Student: What are the two sequences?

Tutor: The target is a leucine rich repeat variant from Clavibacter: MSCIRFTTAAQLEALHRTAPAVLTAEQAAALHPAPEVTPSKIRRLRLLAEHRDPKVRESVASSLHAPEDVQRALARDADEGVRACLARNPQAPAAVLTMLVGDTSERVRSWLAVNDQTPRAAVAMLECDESPAVRDLLRWREAHIESPTEPEPAEVVAR

The starting design is a 65-residue minibinder: MSKEEIKRLARQAFKKAKKNGSVAFSDLEKDAEAVLDENGVTDKVVRFILVGQFSQEYIFRLAAQ

Predicted complex (target, then binder):
Amino acid sequence: MSCIRFTTAAQLEALHRTAPAVLTAEQAAALHPAPEVTPSKIRRLRLLAEHRDPKVRESVASSLHAPEDVQRALARDADEGVRACLARNPQAPAAVLTMLVGDTSERVRSWLAVNDQTPRAAVAMLECDESPAVRDLLRWREAHIESPTEPEPAEVVAR
Amino acid sequence: MSKEEIKRLARQAFKKAKKNGSVAFSDLEKDAEAVLDENGVTDKVVRFILVGQFSQEYIFRLAAQ
């Protein structure tokens, strides 16, 4: 137990200093500069959002370019994997992420907890979440989001 | 866990995903979880963050080609 916690603390510190699993909106924009989003691409996203295979719908939920009405539909998708992909999407609008608050899936709520786009009101509701895992992820979020981005002091670097 | 150890685990996850032909995020999560199991990473928060990080990065690499 204590050895695992010791290792865990070091692992959490390493994650705190590196990019988290959930991209911020700024990081996502930098990795995917907005190419022209054509009506043809939007029409394809709308068709694929209704595909029978949930893995195809996961791809739409992960898209940085899906229209908000498609995203709202995916927030009500029966498949938790699809909803989880939406909850982790760094370009998901606040209104869409708010629809996922109180989701029956711990995995979906966990992704909301670490998504930097999740509105503060929704984050406040997750602070009282029934799952310890969700609450622990919020603690991680607070440490990561609230962390200074300033350079380390010279004496720390020299150690 | 050092930054280098995280990068090593990411490379293992990417290799497993490529070998399995994984494209969907749920399949990428399974690949990453297997790598973390093989390397004794058990903390739930660390696992969740790393699985998400490796899977998102792989998806973006696929999209960028």

Student: Where do they meet?

Tutor: The binder's second helix and the preceding loop face the target's charged Lys55, Glu58 and Arg107. Its third helix lies across a more hydrophobic surface that includes the target's Trp111, Leu137 and Trp140. All structures and binding effects here come from computation, not from experiment. Each mutant is made from, and compared with, the incumbent, meaning the best design so far.

Student: The binder's Gln56 grazes the target's Ala21, Leu23 and Arg88. What does glutamine 56 to methionine do?

Tutor: Predicted binding is essentially unchanged, so the starting design stays. The binder shifts, and Met56 only brushes the target's Leu23 and Arg88, probably too lightly for its greasier side chain to matter.

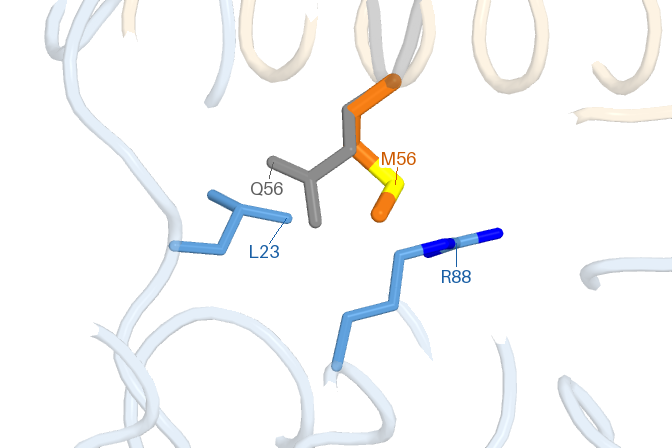
Glutamine 56 to methionine near the target's Leu23 and Arg88, with the old side chain gray, the new one orange and target residues blue. Each close-up shows one of several predicted models, with close polar atoms joined by dashes; the discussion ignores those that don't recur across predictions.

Student: What about glutamate 29 to lysine, aspartate 43 to asparagine and glutamine 56 to glutamate together? Besides Gln56's light contacts, Glu29 forms a salt bridge with the target's Arg107, and Asp43 hydrogen-bonds to its Thr8.

Tutor: This mutant is predicted to bind far more weakly, and it has no reliable placement on the target. Lysine facing arginine could turn attraction into repulsion, but the three edits cannot be judged separately.

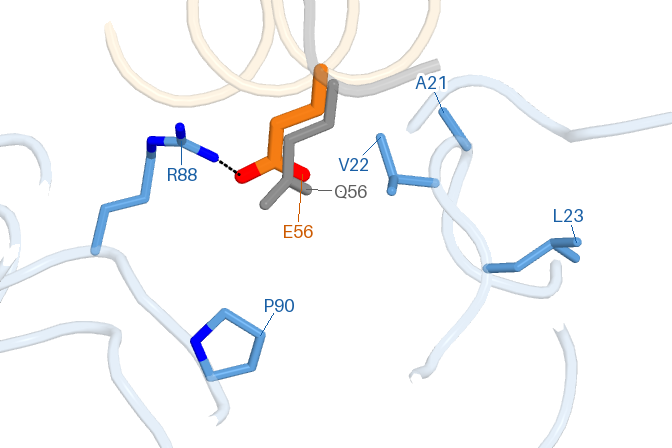
Glutamine 56 to glutamate, with the target's Ala21, Leu23, Arg88 and Pro90.

Student: The binder's loop residue Ala24 rests against the target's Lys55. How does alanine 24 to serine fare?

Tutor: Predicted binding stays about level, and the edit is not kept. Ser24 makes the same contact, so another small residue appears to fit.

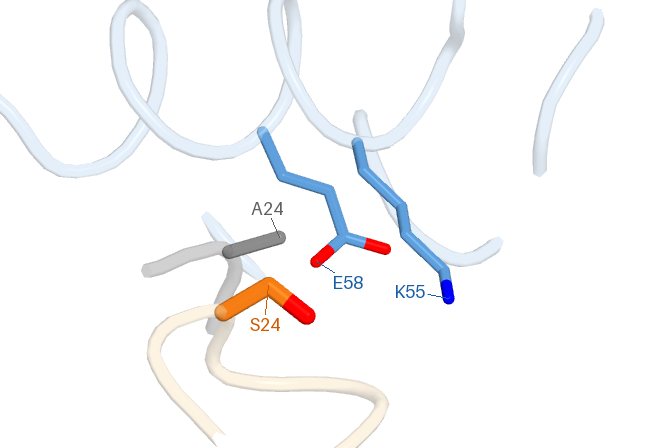
Alanine 24 to serine beside the target's Lys55 and Glu58.

Student: In the third helix, Phe48 lies against the target's Ser110, Trp111 and Leu137. And phenylalanine 48 to tyrosine?

Tutor: That is predicted to diminish binding. The binder moves, and Tyr48 keeps the target's Ser110 and Leu137 but loses Trp111. The added hydroxyl may be hard to accommodate on this largely nonpolar patch.

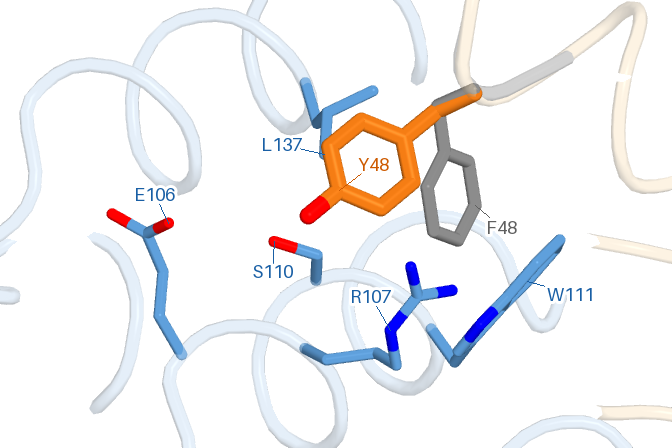
Phenylalanine 48 to tyrosine, with the target's Ser110, Trp111 and Leu137.

Student: Nearby, Val45 nestles among the target's Leu12, Asp136, Leu137 and Trp140. What happens with valine 45 to serine?

Tutor: Predicted binding is reduced. Ser45 merely skims the target's Asp136 and Leu137, and the binder's Gln53 leaves the target's Ala21. Serine is probably too small and polar to replace valine's packing.

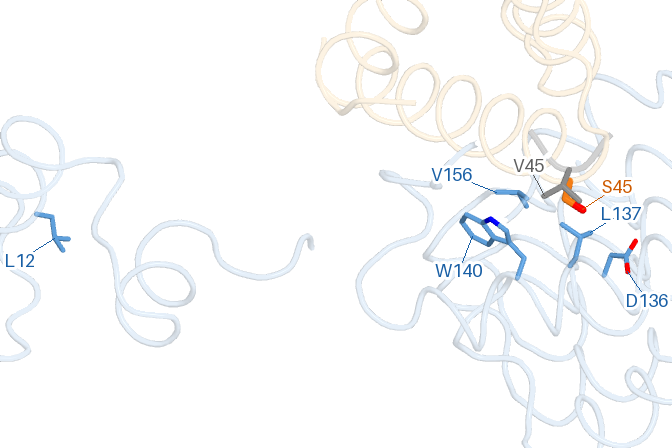
Valine 45 to serine among the target's Leu12, Asp136, Leu137 and Trp140.

Student: Back at the residue touching the target's Lys55, what about alanine 24 to isoleucine?

Tutor: The mutant is predicted to bind more weakly. Ile24 still meets that lysine, but the binder's Phe25 loses its backbone hydrogen bond to the target's Glu58. The bulkier, branched side chain may displace the neighboring backbone.

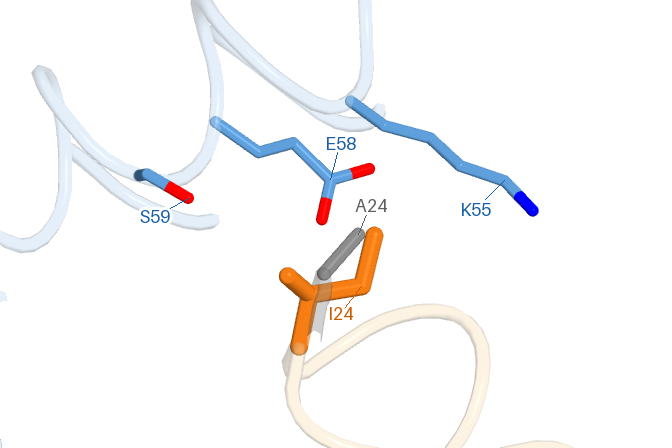
Alanine 24 to isoleucine, with the target's Lys55, Glu58 and Ser59.

Student: Now take phenylalanine 25 to proline, valine 46 to leucine and phenylalanine 60 to isoleucine. Along with that backbone bond, Phe25 contacts the target's Cys85, Arg88 and Trp111. Val46 touches the target's Gln11, and Phe60 its Leu23, Leu31 and His32.

Tutor: Together they are predicted to boost binding, and this becomes the incumbent. The binder resettles, with Pro25 against the target's Glu58, Ser59 and Cys85, Leu46 against its Pro20, and Ile60 against its Ala28 and His32. The binder's Glu29 adds a salt bridge to the target's Arg88, while Ile49 reaches the target's Val114 and Leu50 its Pro20, although Gln53 stops packing against its Ala21. Proline lacks a backbone NH to donate but often suits the start of a helix. Still, the gain belongs to the three edits as a group.

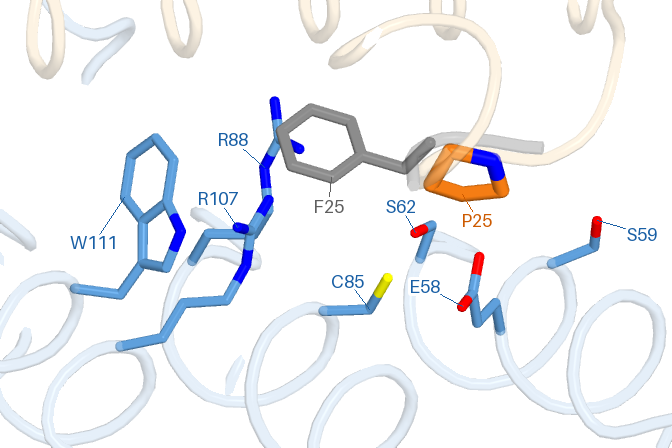
Phenylalanine 25 to proline, with the target's Glu58, Ser59, Cys85, Arg88 and Trp111.

Student: With Ile60 on the target's Ala28 and His32, what does isoleucine 60 to glutamine do?

Tutor: Predicted binding is about the same, so isoleucine stays. In a shifted pose, Gln60 meets the target's His32 and Leu64, while the binder's Ile49, Leu50 and Gln53 each lose a contact. This position seems not to need a hydrophobic residue.

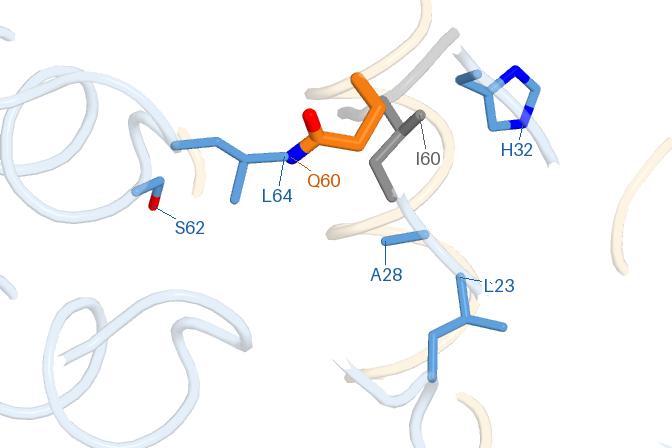
Isoleucine 60 to glutamine near the target's Ala28, His32 and Leu64.

Student: Ala24 still touches the target's Lys55. How about alanine 24 to leucine?

Tutor: Predicted binding is greatly reduced. Leu24 keeps the lysine contact, but the binder shifts, and its Leu46, Ile49 and Leu50 all leave the target's Pro20. Taken with serine and isoleucine, this suggests there is room only for something small.

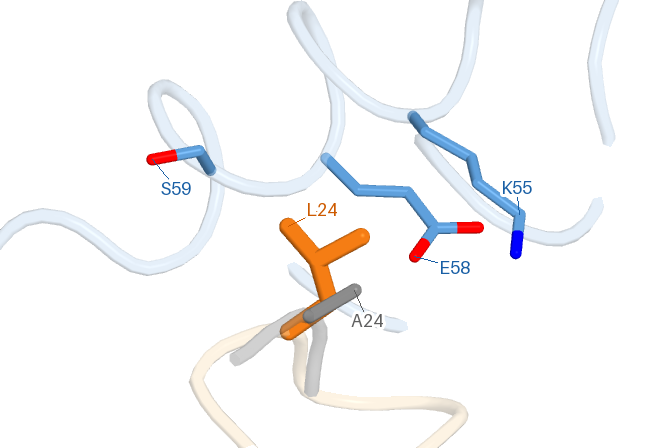
Alanine 24 to leucine, with the target's Lys55, Glu58 and Ser59.

Student: The binder's Ile49 contacts the target's Pro20, Val22, Val114, Leu137 and Trp140. What comes of isoleucine 49 to phenylalanine?

Tutor: It is predicted to diminish binding sharply. Phe49 retains only the last three partners, and the binder's Leu46 and Leu50 also lose the target's Pro20. New contacts, including a hydrogen bond from the binder's Gln56 to the target's Arg88, do not compensate. The ring probably forces the helix into a poorer position.

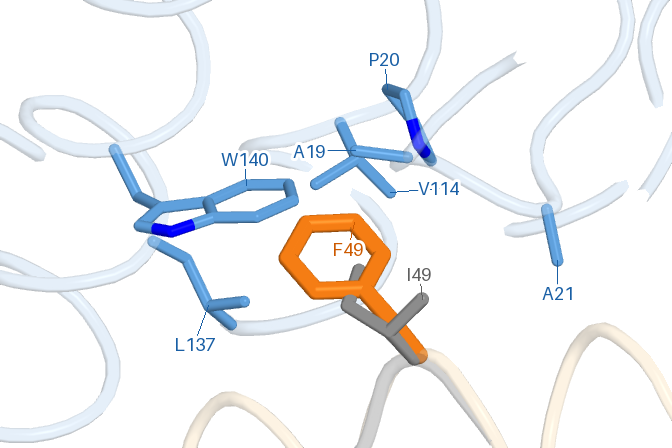
Isoleucine 49 to phenylalanine among the target's Pro20, Val114, Leu137 and Trp140.

Student: In the incumbent, Gln56 lies against the target's Pro90. What does glutamine 56 to methionine do here?

Tutor: The mutant is predicted to bind more tightly and takes over as incumbent. Met56 keeps that contact, though the binder's Ile49 loses the target's Leu137. Methionine plausibly suits proline's nonpolar ring better than an amide does. The same edit was neutral when this position only grazed the target, so its value seems to depend on the pose.

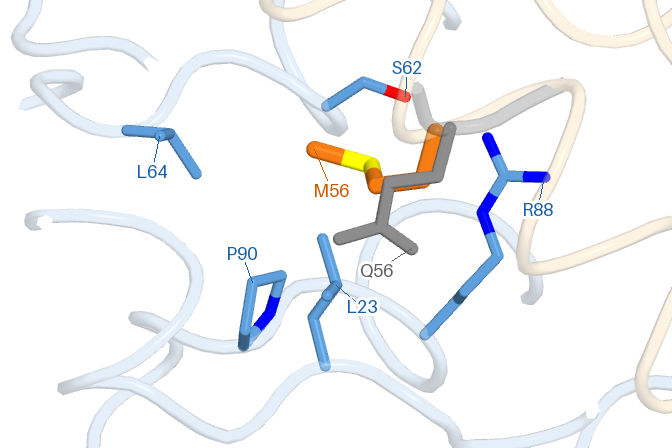
Glutamine 56 to methionine, with the target's Leu23, Leu64, Arg88 and Pro90.

Student: Pro25 sits against the target's Glu58, Ser59 and Cys85. And proline 25 to alanine?

Tutor: Predicted binding is reduced. Ala25 restores the backbone hydrogen bond to the target's Glu58, and the binder's Met56 and Glu57 gain contacts, but the ring's packing is gone. That packing, or proline's rigidity, seems worth more than the bond.

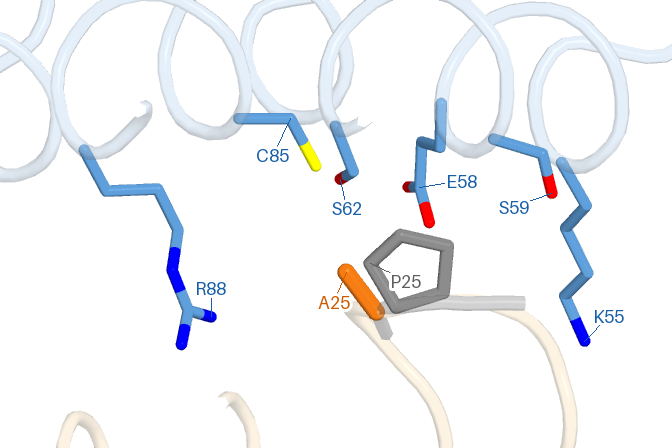
Proline 25 to alanine beside the target's Glu58, Ser59 and Cys85.

Student: The binder's Ser55 hydrogen-bonds to the target's Arg88. What about serine 55 to valine?

Tutor: Predicted binding is improved, making this the incumbent. Val55 hardly reaches the arginine, but the binder's Met56 now packs against it. Nonpolar contact along the arginine's side chain may outweigh an exposed hydrogen bond, which must compete with water.

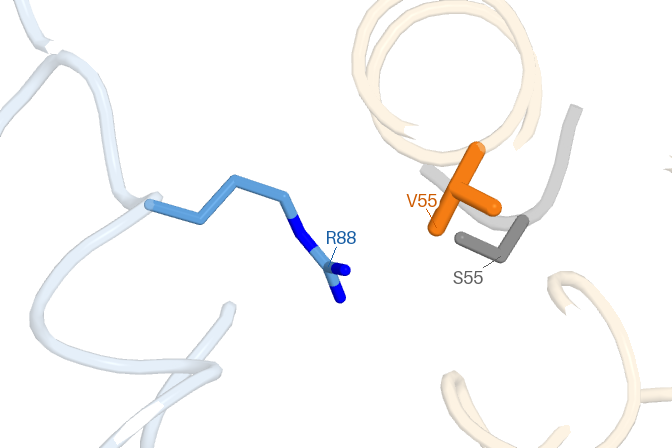
Serine 55 to valine beside the target's Arg88.

Student: Lys3, in the binder's first helix, has no consistent partner at this stage. What does lysine 3 to alanine do?

Tutor: It leaves predicted binding essentially unchanged and is not adopted. Ala3 touches the target's Arg17, and further contacts appear with its His16 and Leu12, so extra contacts alone need not help.

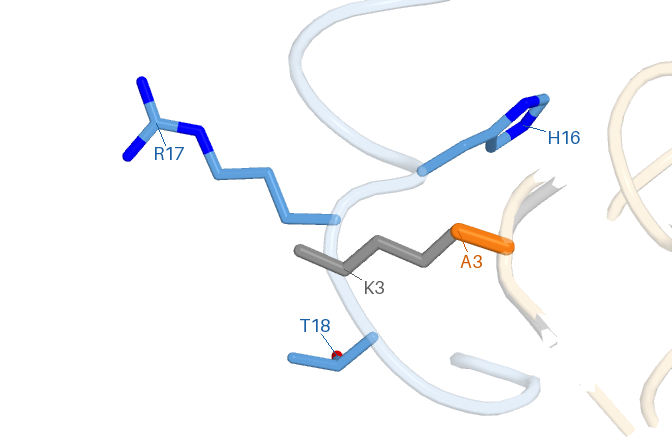
Lysine 3 to alanine near the target's His16, Arg17 and Thr18.

Student: Glu29 forms salt bridges with the target's Arg88 and Arg107. How does glutamate 29 to aspartate compare?

Tutor: It is predicted to bind about as tightly, so glutamate remains. The binder shifts and Asp29 holds both bridges, suggesting that charge matters more than length.

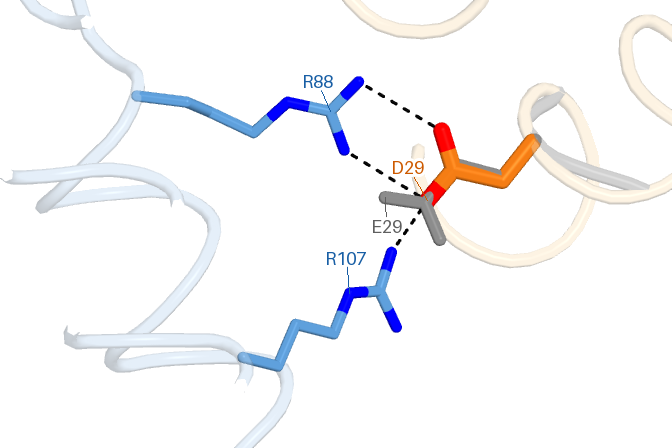
Glutamate 29 to aspartate, with the target's Arg88 and Arg107.

Student: Near the binder's end, Ala64 just brushes the target's Phe6. And alanine 64 to serine?

Tutor: Predicted binding holds steady, as does the incumbent. Ser64 hydrogen-bonds to the target's His32, but a bond at the rim may offer little over one to water.

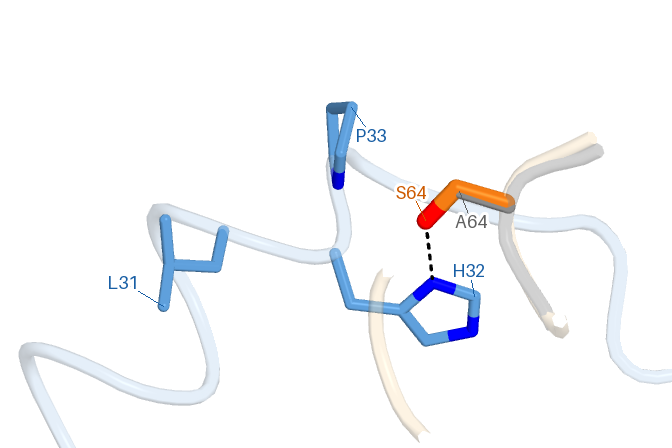
Alanine 64 to serine near the target's Leu31, His32 and Pro33.

Student: Consider glutamate 29 to methionine, phenylalanine 48 to methionine and alanine 63 to serine. Glu29 bridges the two target arginines, Phe48 contacts the target's Ser110, Trp111 and Leu137, and Ala63 has no regular partner.

Tutor: The combination is predicted to bind much more weakly. In a shifted pose, Met29 only grazes the target's Arg88 and Trp111, Met48 keeps phenylalanine's partners, and Ser63 skims the target's Phe6. The binder's Met56 also leaves the target's Arg88. Losing both salt bridges is a likely cause, though that edit is not isolated.

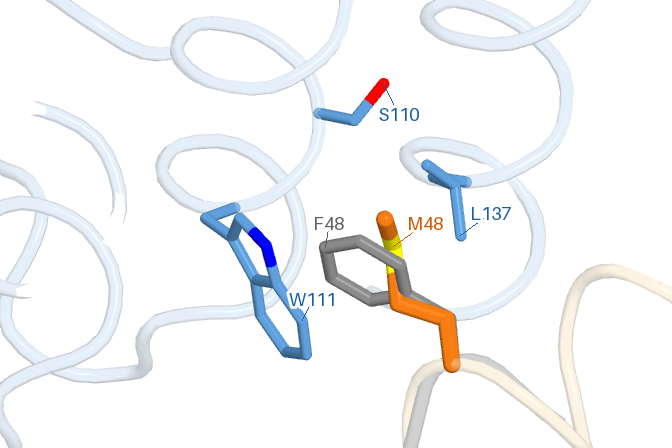
Phenylalanine 48 to methionine against the target's Ser110, Trp111 and Leu137.

Student: What about valine 45 to arginine, phenylalanine 48 to leucine and alanine 63 to leucine? Val45 touches the target's Asp136, Leu137 and Trp140, while Phe48 and Ala63 start as before.

Tutor: Predicted binding falls steeply. The binder moves, yet Arg45 keeps valine's partners, Leu48 adds the target's Val114, and Leu63 reaches its Ile4. The contacts don't explain the loss. Burying arginine's charge or removing the aromatic ring could each contribute.

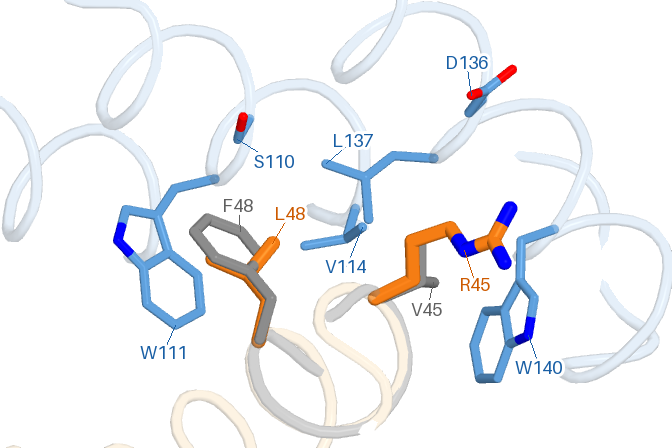
Valine 45 to arginine and phenylalanine 48 to leucine, with the target's Trp111, Val114, Asp136, Leu137 and Trp140.

Student: Which design is best overall?

Tutor: The one carrying phenylalanine 25 to proline, valine 46 to leucine, serine 55 to valine, glutamine 56 to methionine and phenylalanine 60 to isoleucine. It is predicted to bind far more tightly than the start, with a confidently modelled interface.

Its sequence is: MSKEEIKRLARQAFKKAKKNGSVAPSDLEKDAEAVLDENGVTDKVLRFILVGQFVMEYIIRLAAQ

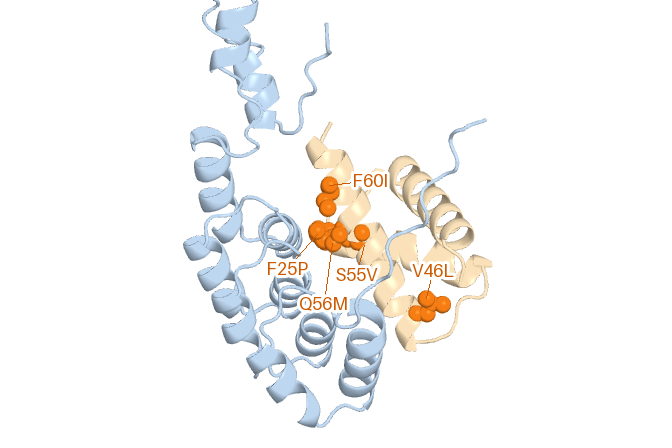
The final complex, with the target pale blue, the binder pale orange and the side chains that differ from the start as orange spheres.

Student: So what does this target want from a binder?

Tutor: Around the binder's second helix, the predictions favor a small residue at 24, proline at 25 and an acidic residue at 29 facing the target's Arg88 and Arg107. The binder's Ser26 and Asp27 bond to the target's Glu58 and Lys55 respectively, though neither is varied.

Along the third helix, they favor closely fitting nonpolar side chains: Val45, Phe48 and Ile49 against the target's patch of Trp111, Val114, Leu137 and Trp140, and Val55 and Met56 by its Arg88 and Pro90. Binder positions 3, 60 and 64 tolerate the edits tried.

The predictions argue against bulk at 24, serine at 45, tyrosine at 48 and phenylalanine at 49. Removing the negative charge at 29 or adding a positive one at 45 also looks risky, although that evidence comes only from combined edits.